The target is a bacteriocin immunity protein from Lactiplantibacillus.

Target sequence: MNKNDKAKRLMQQIDVAYNDPEVKQDAQVRADLLRYAMELDKNGNYLLIATKVNGMAMRVMRDHMHQPLQAINTLYTQTARTSEYYWGVAAASIFSGLW

Starting minibinder: VTFKEQLEFAKKMLEGKIDFSNASPKEKELMAAFAEDLDEILDENSENYKFLKKYFSKSPKLEKGFDRIIEALRKAQEEEEE

Predicted complex (target, then binder):
């Protein structure tokens, strides 16, 4: 799967969550999702945007643990591998530089 | 998450003290906060980049770590599949 296909898939995942009826009731979550979609459309930066989305989803899951937003739980799962990969790049660069 | 906590987390990250694969709930909160600013932190012209670069310049070792992580994260984006 090439870079454009990965960015298109992430955009579809964000779009599904953005249009979810329960998510529509949370203005901050909708604003964050729209911002991520706009950034992804502008630069195609799949790794960074998936990592931001995963982090936002984790915070939303914590804040909504009594009233879960299932679409956000799904989005968290969908972005987890990419986020782990990007943090892994950070970790590898740190280990390679340690004396 | 406070500004002081974010700075302490960044320092620990550069010192290799953070296990990203087994991060605690608090560490995951700090990672999420860091990720939100990461596009600015990766931009040499941003206020966030300049502050962190200056802050870590007090230790040549931490400054080199900062430069390495920035370059690695930028290269990962640029080296995505053809």
């Amino acid at each position: 799967m090439n870079k454009n296909d990965k960015a298109k898939r992430l955009m579809q995942q964000i779009d599904v969550a953005y249009n979810d009826p329960e998510v529509k009731q949370d203005a901050q979550v909708r604003a964050d999702l729209l911002r991520y979609a706009m950034e992804l459309d502008k630069n195609g930066n799949y790794l960074l945007i998936a990592t931001k989305v995963n982090g936002m989803a984790m915070r939303v899951m914590r804040d909504h643990m009594h009233q879960p937003l299932q679409a956000i739980n799904t989005l968290y799962t969908q972005t987890a591998r990419t986020s782990e990969y990007y943090w892994g790049v950070a970790a590898a660069s740190i280990f390679s530089g340690l004396w | 998450v406070t500004f002081k906590e974010q700075l302490e987390f960044a320092k620990k990250m550069l010192e290799g003290k953070i296990d990203f694969s087994n991060a605690s709930p608090k560490e995951k909160e700090l990672m999420a906060a860091f990720a939100e600013d990461l596009d600015e932190i990766l931009d040499e012209n941003s206020e966030n980049y300049k502050f962190l670069k200056k802050y870590f310049s007090k230790s040549p070792k931490l400054e080199k770590g900062f430069d390495r992580i920035i370059e690695a994260l930028r290269k990962a984006q640029e080296e995505e599949e053809e």

All structures and binding outcomes here are computed predictions, not assay measurements.

Trial 1 applies p.Ala32His/p.Asp39Val/p.Leu73Trp to the starting binder, the initial baseline. Ala32 rests against target Gly55, and Asp39 forms a salt bridge with target Lys52 near the like-charged target Glu39. Leu73 lies against target Tyr86, Val89 and Ala90, with a backbone hydrogen bond to that tyrosine. If these replacements go ahead, the baseline is predicted to remain by far the better binder. The variant has no reliable placement on the target. Crowding by the new rings or loss of the salt bridge could be responsible.

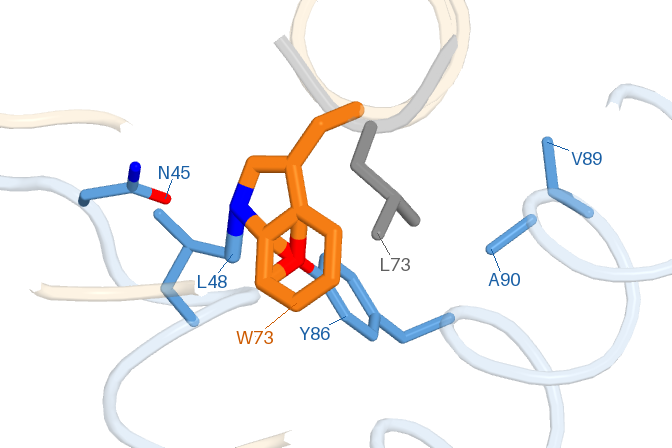
Binder p.Leu73Trp near target Tyr86, Val89 and Ala90, with the old side chain gray, the new one orange and target residues blue. Dashes in these pictures mark polar contacts in a single prediction; some don't hold up in repeat predictions, and the text doesn't count them.

Trial 2 is p.Glu29Trp/p.Met31Ile/p.Ala32Tyr/p.Asp39Val. Binder Glu29 pairs with target Arg62, Met31 touches target Trp87, Ala32 meets target Gly55, and Asp39 pairs with target Lys52. As a result of these replacements, predicted affinity falls sharply. No dependable complex emerges, perhaps because helix 2 gives up acids that complement the target's positive charges.

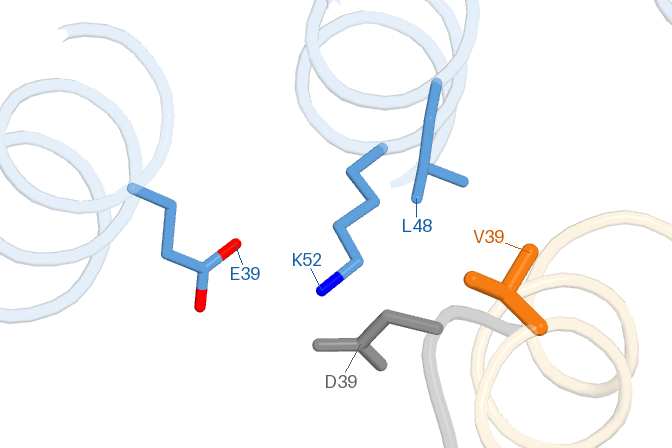
Binder p.Asp39Val overlaid on the baseline pose, near target Glu39, Leu48 and Lys52.

Trial 3 is p.Glu29Gln/p.Leu42Phe/p.Lys61Gln. Binder Glu29 holds the salt bridge to target Arg62, Leu42 grazes target Tyr86, and Lys61 has no lasting contact. The prediction suggests much poorer binding. Gln29 still touches target Arg62 but cannot pair charges with it, and Gln61 stays off the interface. Phe42 reaches target Leu48 and binder Lys28 reaches target Met58, while binder Glu80 leaves target Lys3. The added packing may not repay the lost salt bridge.

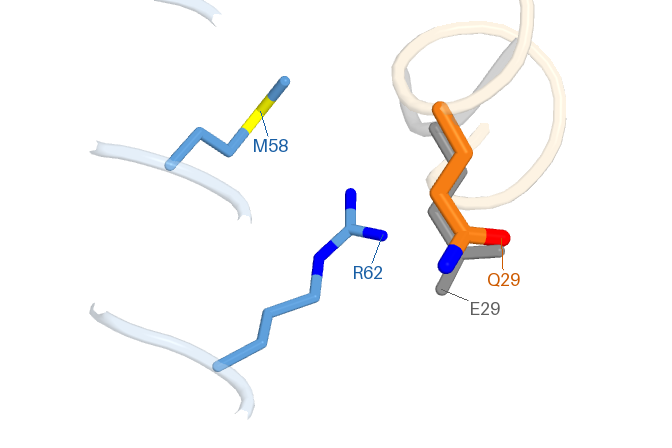
Binder p.Glu29Gln near target Met58 and Arg62.

Trial 4 is p.Leu14Phe/p.Lys64Arg/p.Ala76Gly/p.Glu80Lys. Binder Leu14 skims target Ile94 and Leu98, and Lys64 has no regular partner. Ala76 sits against target Tyr86 and Val89, and Glu80 against target Lys3. The computed binding verdict is greatly worsened, with the binder's position left uncertain. Glycine could loosen helix 4, and Lys80 could repel target Lys3.

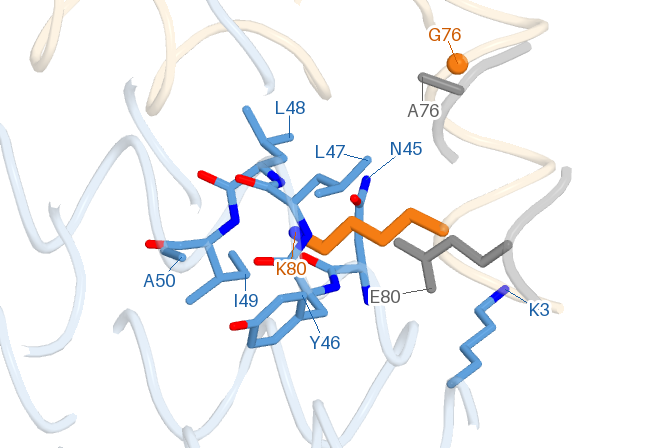
Binder p.Glu80Lys/p.Ala76Gly overlaid on the baseline pose, near target Lys3, Asn45 and Leu47.

Trial 5 is p.Leu42Val/p.Arg68Thr/p.Ala72Leu/p.Leu73Phe. Binder Leu42 brushes target Tyr86, Arg68 lies over target Gly97, Ala72 just reaches target Val89 and Ser93, and Leu73 meets target Tyr86, Val89 and Ala90. The expected consequence is severely weakened binding. No credible pose is found. Enlarging neighboring positions 72 and 73 may hold helix 4 away from the target.

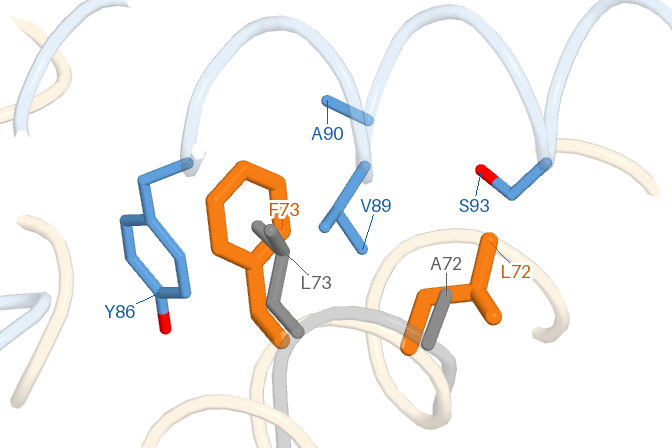
Binder p.Leu73Phe/p.Ala72Leu overlaid on the baseline pose, near target Tyr86, Val89, Ala90 and Ser93.

Trial 6 is p.Met31Leu/p.Ala35Asn/p.Glu81Ala/p.Glu82Gln. Binder Met31 touches target Trp87, while Ala35 only skims target Leu48, Thr51, Lys52 and Trp87. Glu81 and Glu82 graze the target's N-terminus. The set is predicted to help binding, and all of it enters the baseline. Leu31 keeps the contact with target Trp87. Asn35 lies against target Thr51 and hydrogen-bonds to target Asn54, Ser83 and Trp87. Ala81 remains marginal, and Gln82 makes a backbone hydrogen bond with target Lys3.

The pose also shifts. Binder Ser21 gains a backbone hydrogen bond with target Glu84, and Ala32 moves from target Gly55 to Met58. Binder Glu36 loses its bonds to target Arg35 and Tyr36 and nears the like-charged target Asp32. The asparagine amide, able to both donate and accept hydrogen bonds, is a plausible source of the gain, though it is not tested alone.

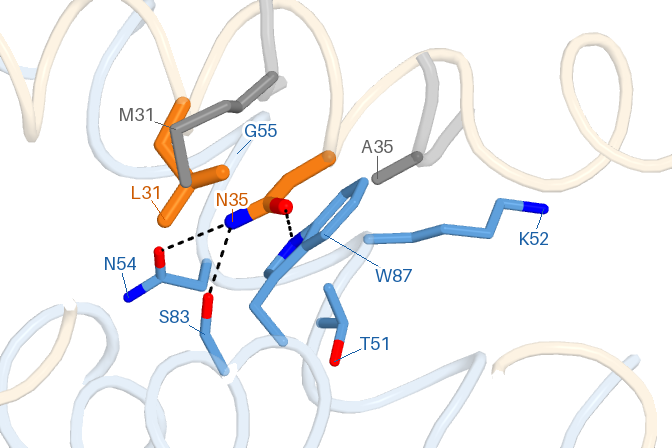
Binder p.Ala35Asn/p.Met31Leu near target Thr51, Asn54, Ser83 and Trp87.

Trial 7 is p.Leu14Trp/p.Glu15Ile/p.Leu73Ala. Binder Leu14 brushes target Ile94, Glu15 has no stable contact, and Leu73 now nestles against target Tyr86, Trp87 and Ala90. With these replacements, the baseline is expected to be the far stronger binder. The variant finds no settled position. Larger and smaller residues at 73 have both accompanied losses, so leucine may be the fitting size, although other replacements confound each case.

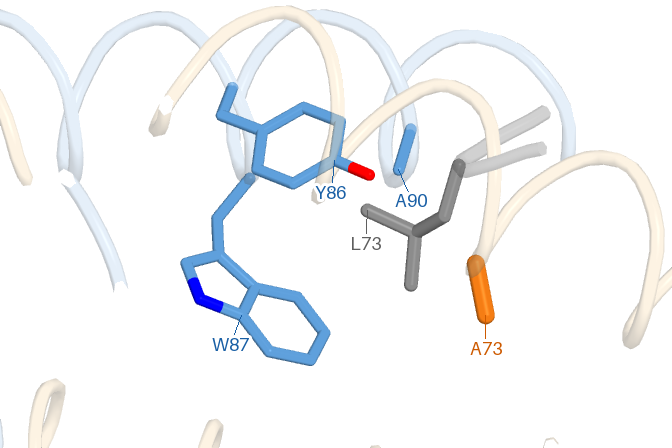
Binder p.Leu73Ala overlaid on the baseline pose, near target Tyr86, Trp87 and Ala90.

Trial 8 is p.Gly65Leu. Binder Gly65, in helix 4, makes only glancing contact with target Ile94. As a result, modelled affinity drops steeply, and no trustworthy complex forms. So faint a contact does not explain this, but leucine may disturb the binder's own helix packing.

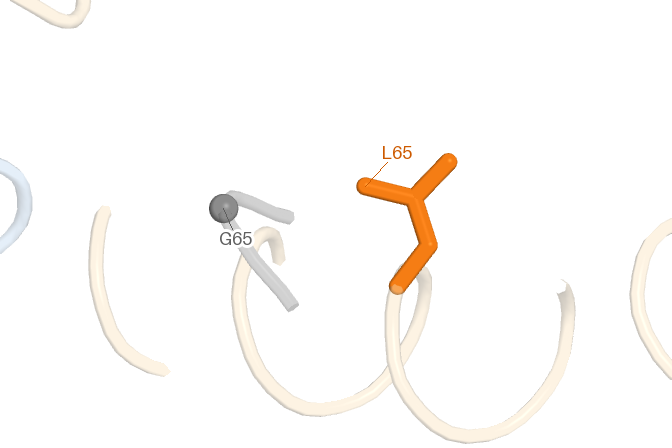
Binder p.Gly65Leu overlaid on the baseline pose, with no target residue close enough to draw.

Trial 9 is p.Phe3Glu/p.Leu31Gln/p.Gln77Val/p.Ala81Glu. Binder Phe3 has no regular target partner, Leu31 touches target Trp87, and Ala81 grazes target Lys3. Gln77 lies against target Asn45, Leu48 and Tyr86, hydrogen-bonding to the asparagine and tyrosine. Evaluation predicts much poorer binding. Glu3 touches target Arg81 and hydrogen-bonds to target Thr82, but Gln31, Val77 and Glu81 hold no contacts. Binder Ser21 and Arg68 lose backbone hydrogen bonds with target Glu84 and Ser93. The binder appears displaced, perhaps partly because polar Gln31 suits the tryptophan less well than leucine does.

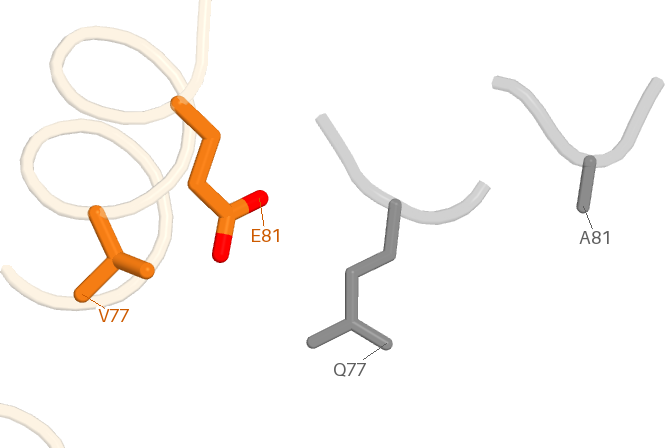
Binder p.Gln77Val/p.Ala81Glu, with the old binder overlaid on the new pose and no target residue close enough to draw.

Trial 10 is p.Leu31Ile/p.Asp39Gln/p.Ala72Trp/p.Ala81Lys. Binder Leu31 contacts target Trp87, Asp39 pairs with target Lys52, Ala72 rests on target Ala90, and Ala81 skims target Lys3. The predicted verdict on binding is far worse, and the pose is unresolved. Tryptophan probably cannot fit where alanine meets alanine, and neutral Gln39 cannot make the salt bridge.

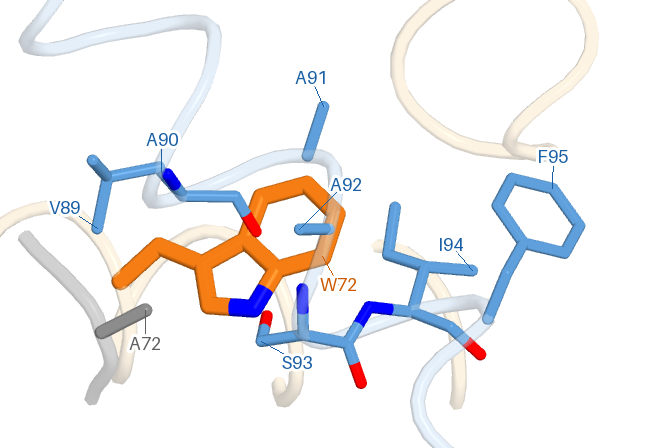
Binder p.Ala72Trp overlaid on the baseline pose, near target Val89, Ala90, Ser93 and Ile94.

Trial 11 is p.Leu14Ile/p.Glu15Arg/p.Gln77Lys/p.Glu80Leu. Binder Leu14 grazes target Ile94, Glu15 is off the interface, and Gln77 meets target Asn45, Leu48 and Tyr86. Glu80 touches target Leu47 and has a backbone hydrogen bond with target Lys3. The modelled consequence is greatly weakened binding, without a convincing pose. Placing the charge of Lys77 against a largely hydrophobic patch is one possible cost.

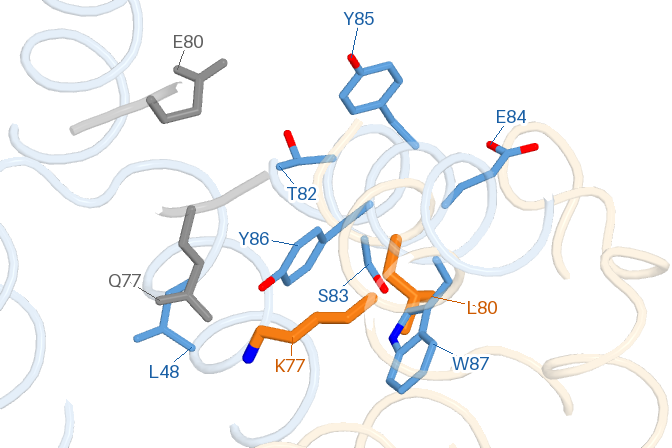
Binder p.Glu80Leu/p.Gln77Lys overlaid on the baseline pose, near target Leu48, Tyr86 and Trp87.

Trial 12 is p.Asn35Glu/p.Leu38Val/p.Ala72Leu. Binder Asn35 hydrogen-bonds to target Asn54, Ser83 and Trp87, Leu38 lies among target Leu48, Thr51, Tyr86 and Trp87, and Ala72 meets target Ala90. In the prediction, the set seems to hurt binding badly. No firm placement results. Glutamate lacks the amide's hydrogen-bond donor, valine has less reach, and Leu72 may again crowd the interface.

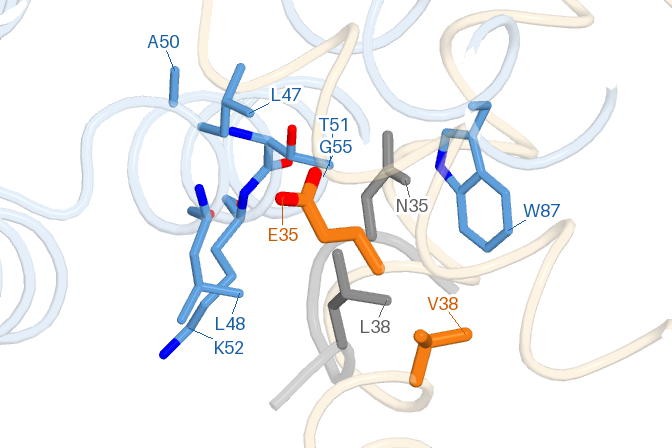
Binder p.Asn35Glu/p.Leu38Val overlaid on the baseline pose, near target Leu48, Thr51, Lys52 and Trp87.

Trial 13 is p.Phe20Leu/p.Asp39Arg/p.Glu80Lys. Binder Phe20, in a loop, covers target Trp87 and Ala91. Asp39 pairs with target Lys52, and Glu80 meets target Lys3 and Leu47. If the set is adopted, predicted binding falls far below the baseline. The arrangement of the complex is uncertain. Both charge reversals put positive side chains near target lysines, and Leu20 offers the tryptophan no aromatic ring, so several causes are possible.

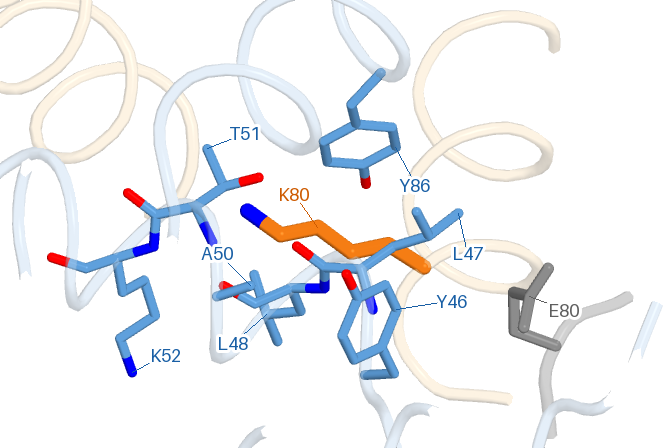
Binder p.Glu80Lys overlaid on the baseline pose, near target Tyr46, Leu47 and Leu48.

Trial 14 is p.Gln77Leu. Binder Gln77 hydrogen-bonds to target Asn45 and Tyr86 and also touches target Leu48. As a result of this replacement, predicted affinity increases, and Leu77 joins the baseline. It lies against target Leu47, Leu48 and Tyr86, with a backbone hydrogen bond to target Asn45. Elsewhere, binder Glu36 moves clear of target Asp32, and Leu38 leaves target Trp87. Hydrophobic packing seems worth more here than the amide's hydrogen bonds. Valine may have been too short and lysine too polar, though neither was tried alone.

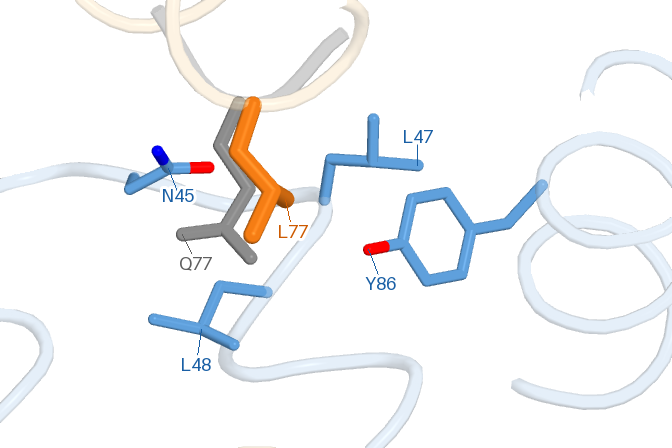
Binder p.Gln77Leu near target Asn45, Leu47, Leu48 and Tyr86.

Trial 15 is p.Ala33Val/p.Ile69Val/p.Glu80Ala. Binder Ala33 has no lasting contact, and Ile69 touches target Trp87, Ala90 and Ile94. Glu80 lies against target Lys3, Asn45, Tyr46 and Leu47, with a backbone hydrogen bond to the lysine. The computation suggests better binding, and the whole set passes into the baseline. Val33 stays off the interface, Val69 keeps target Ala90 and Ile94, and Ala80 keeps only target Leu47. Binder Ala32 and Ala76 regain target Gly55 and Val89 respectively, while Ala72 leaves target Ala90. Smaller side chains may let helix 4 seat better, but the contacts do not clearly explain the gain.

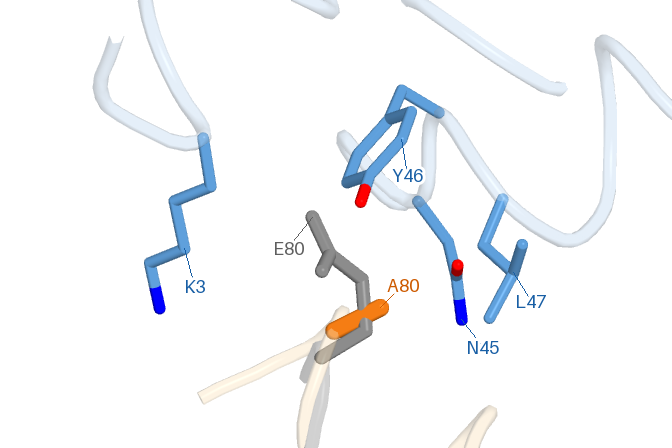
Binder p.Glu80Ala near target Lys3, Asn45, Tyr46 and Leu47.

Trial 16 is p.Glu36Ser. Binder Glu36 stretches over target Gly55, Met56 and Arg59 and forms a salt bridge with the arginine. The computed verdict is sharply worsened binding, with no reliable pose. This lone replacement shows that the prediction depends on position 36, probably because serine has neither the charge nor the length to engage target Arg59.

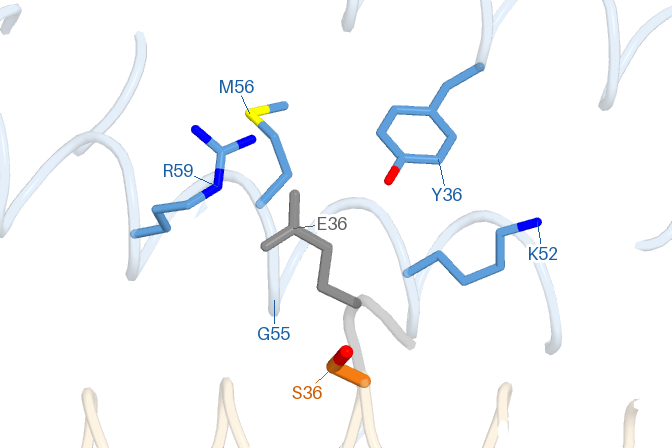
Binder p.Glu36Ser overlaid on the baseline pose, near target Gly55, Met56 and Arg59.

Trial 17 is p.Asn35Ala/p.Ala80Glu/p.Ala81Glu, restoring starting residues. Binder Asn35 touches target Thr51 and bonds to target Asn54, Ser83 and Trp87. Ala80 touches target Leu47, and Ala81 skims target Lys3 and Asn45. The predicted consequence is much weaker binding, and the pose becomes doubtful. Losing the amide's hydrogen bonds may contribute, but the starting binder has a pose with these same residues, so their effect seems to depend on the other replacements.

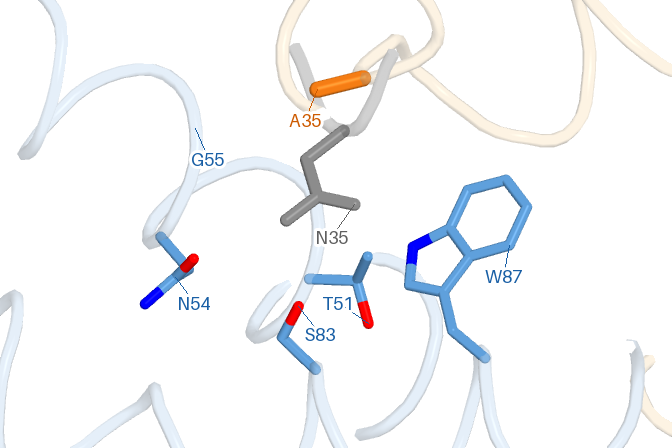
Binder p.Asn35Ala overlaid on the baseline pose, near target Thr51, Asn54, Ser83 and Trp87.

The best design is the baseline from trial 15, carrying p.Met31Leu/p.Ala33Val/p.Ala35Asn/p.Ile69Val/p.Gln77Leu/p.Glu80Ala/p.Glu81Ala/p.Glu82Gln. It is predicted to bind far better than the start, with a confidently modelled interface.

Final sequence: VTFKEQLEFAKKMLEGKIDFSNASPKEKELLAVFNEDLDEILDENSENYKFLKKYFSKSPKLEKGFDRVIEALRKALEEAAQ

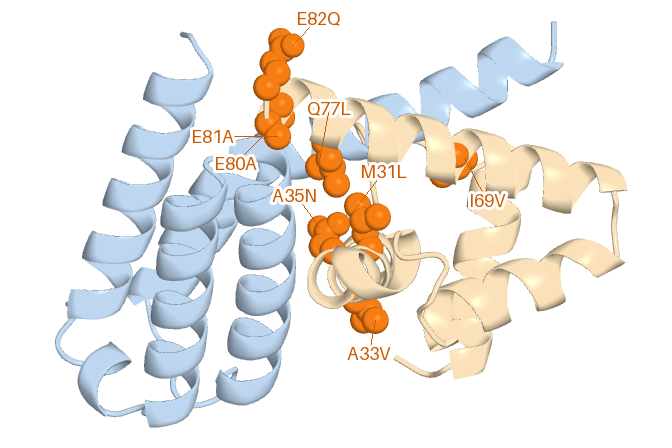
The final complex, with the target pale blue, the binder pale orange and side chains that differ from the start as orange spheres.

The predictions favor a binder whose helix 2 presents acids at 29, 36 and 39 to target Arg62, Arg59 and Lys52, and an asparagine at 35 to target Asn54, Ser83 and Trp87. They favor surrounding target Trp87 with hydrophobic binder residues, namely Met13, Phe20, Leu31, Phe34 and Leu73. Binder Leu38 and Leu77 cover target Leu48 and Tyr86, and Val69 meets target Ala90 and Ile94. Small side chains appear to suit binder positions 32, 65, 72, 76 and 80.

The predictions disfavor removing or reversing the helix 2 acids, adding bulk at the small positions, resizing binder Leu73, and placing positive charge at binder positions 77 or 80. The evidence is most direct for binder Glu36, Gly65 and Leu77, where single replacements isolate the effect, and the other preferences are inferred from contacts and combined replacements.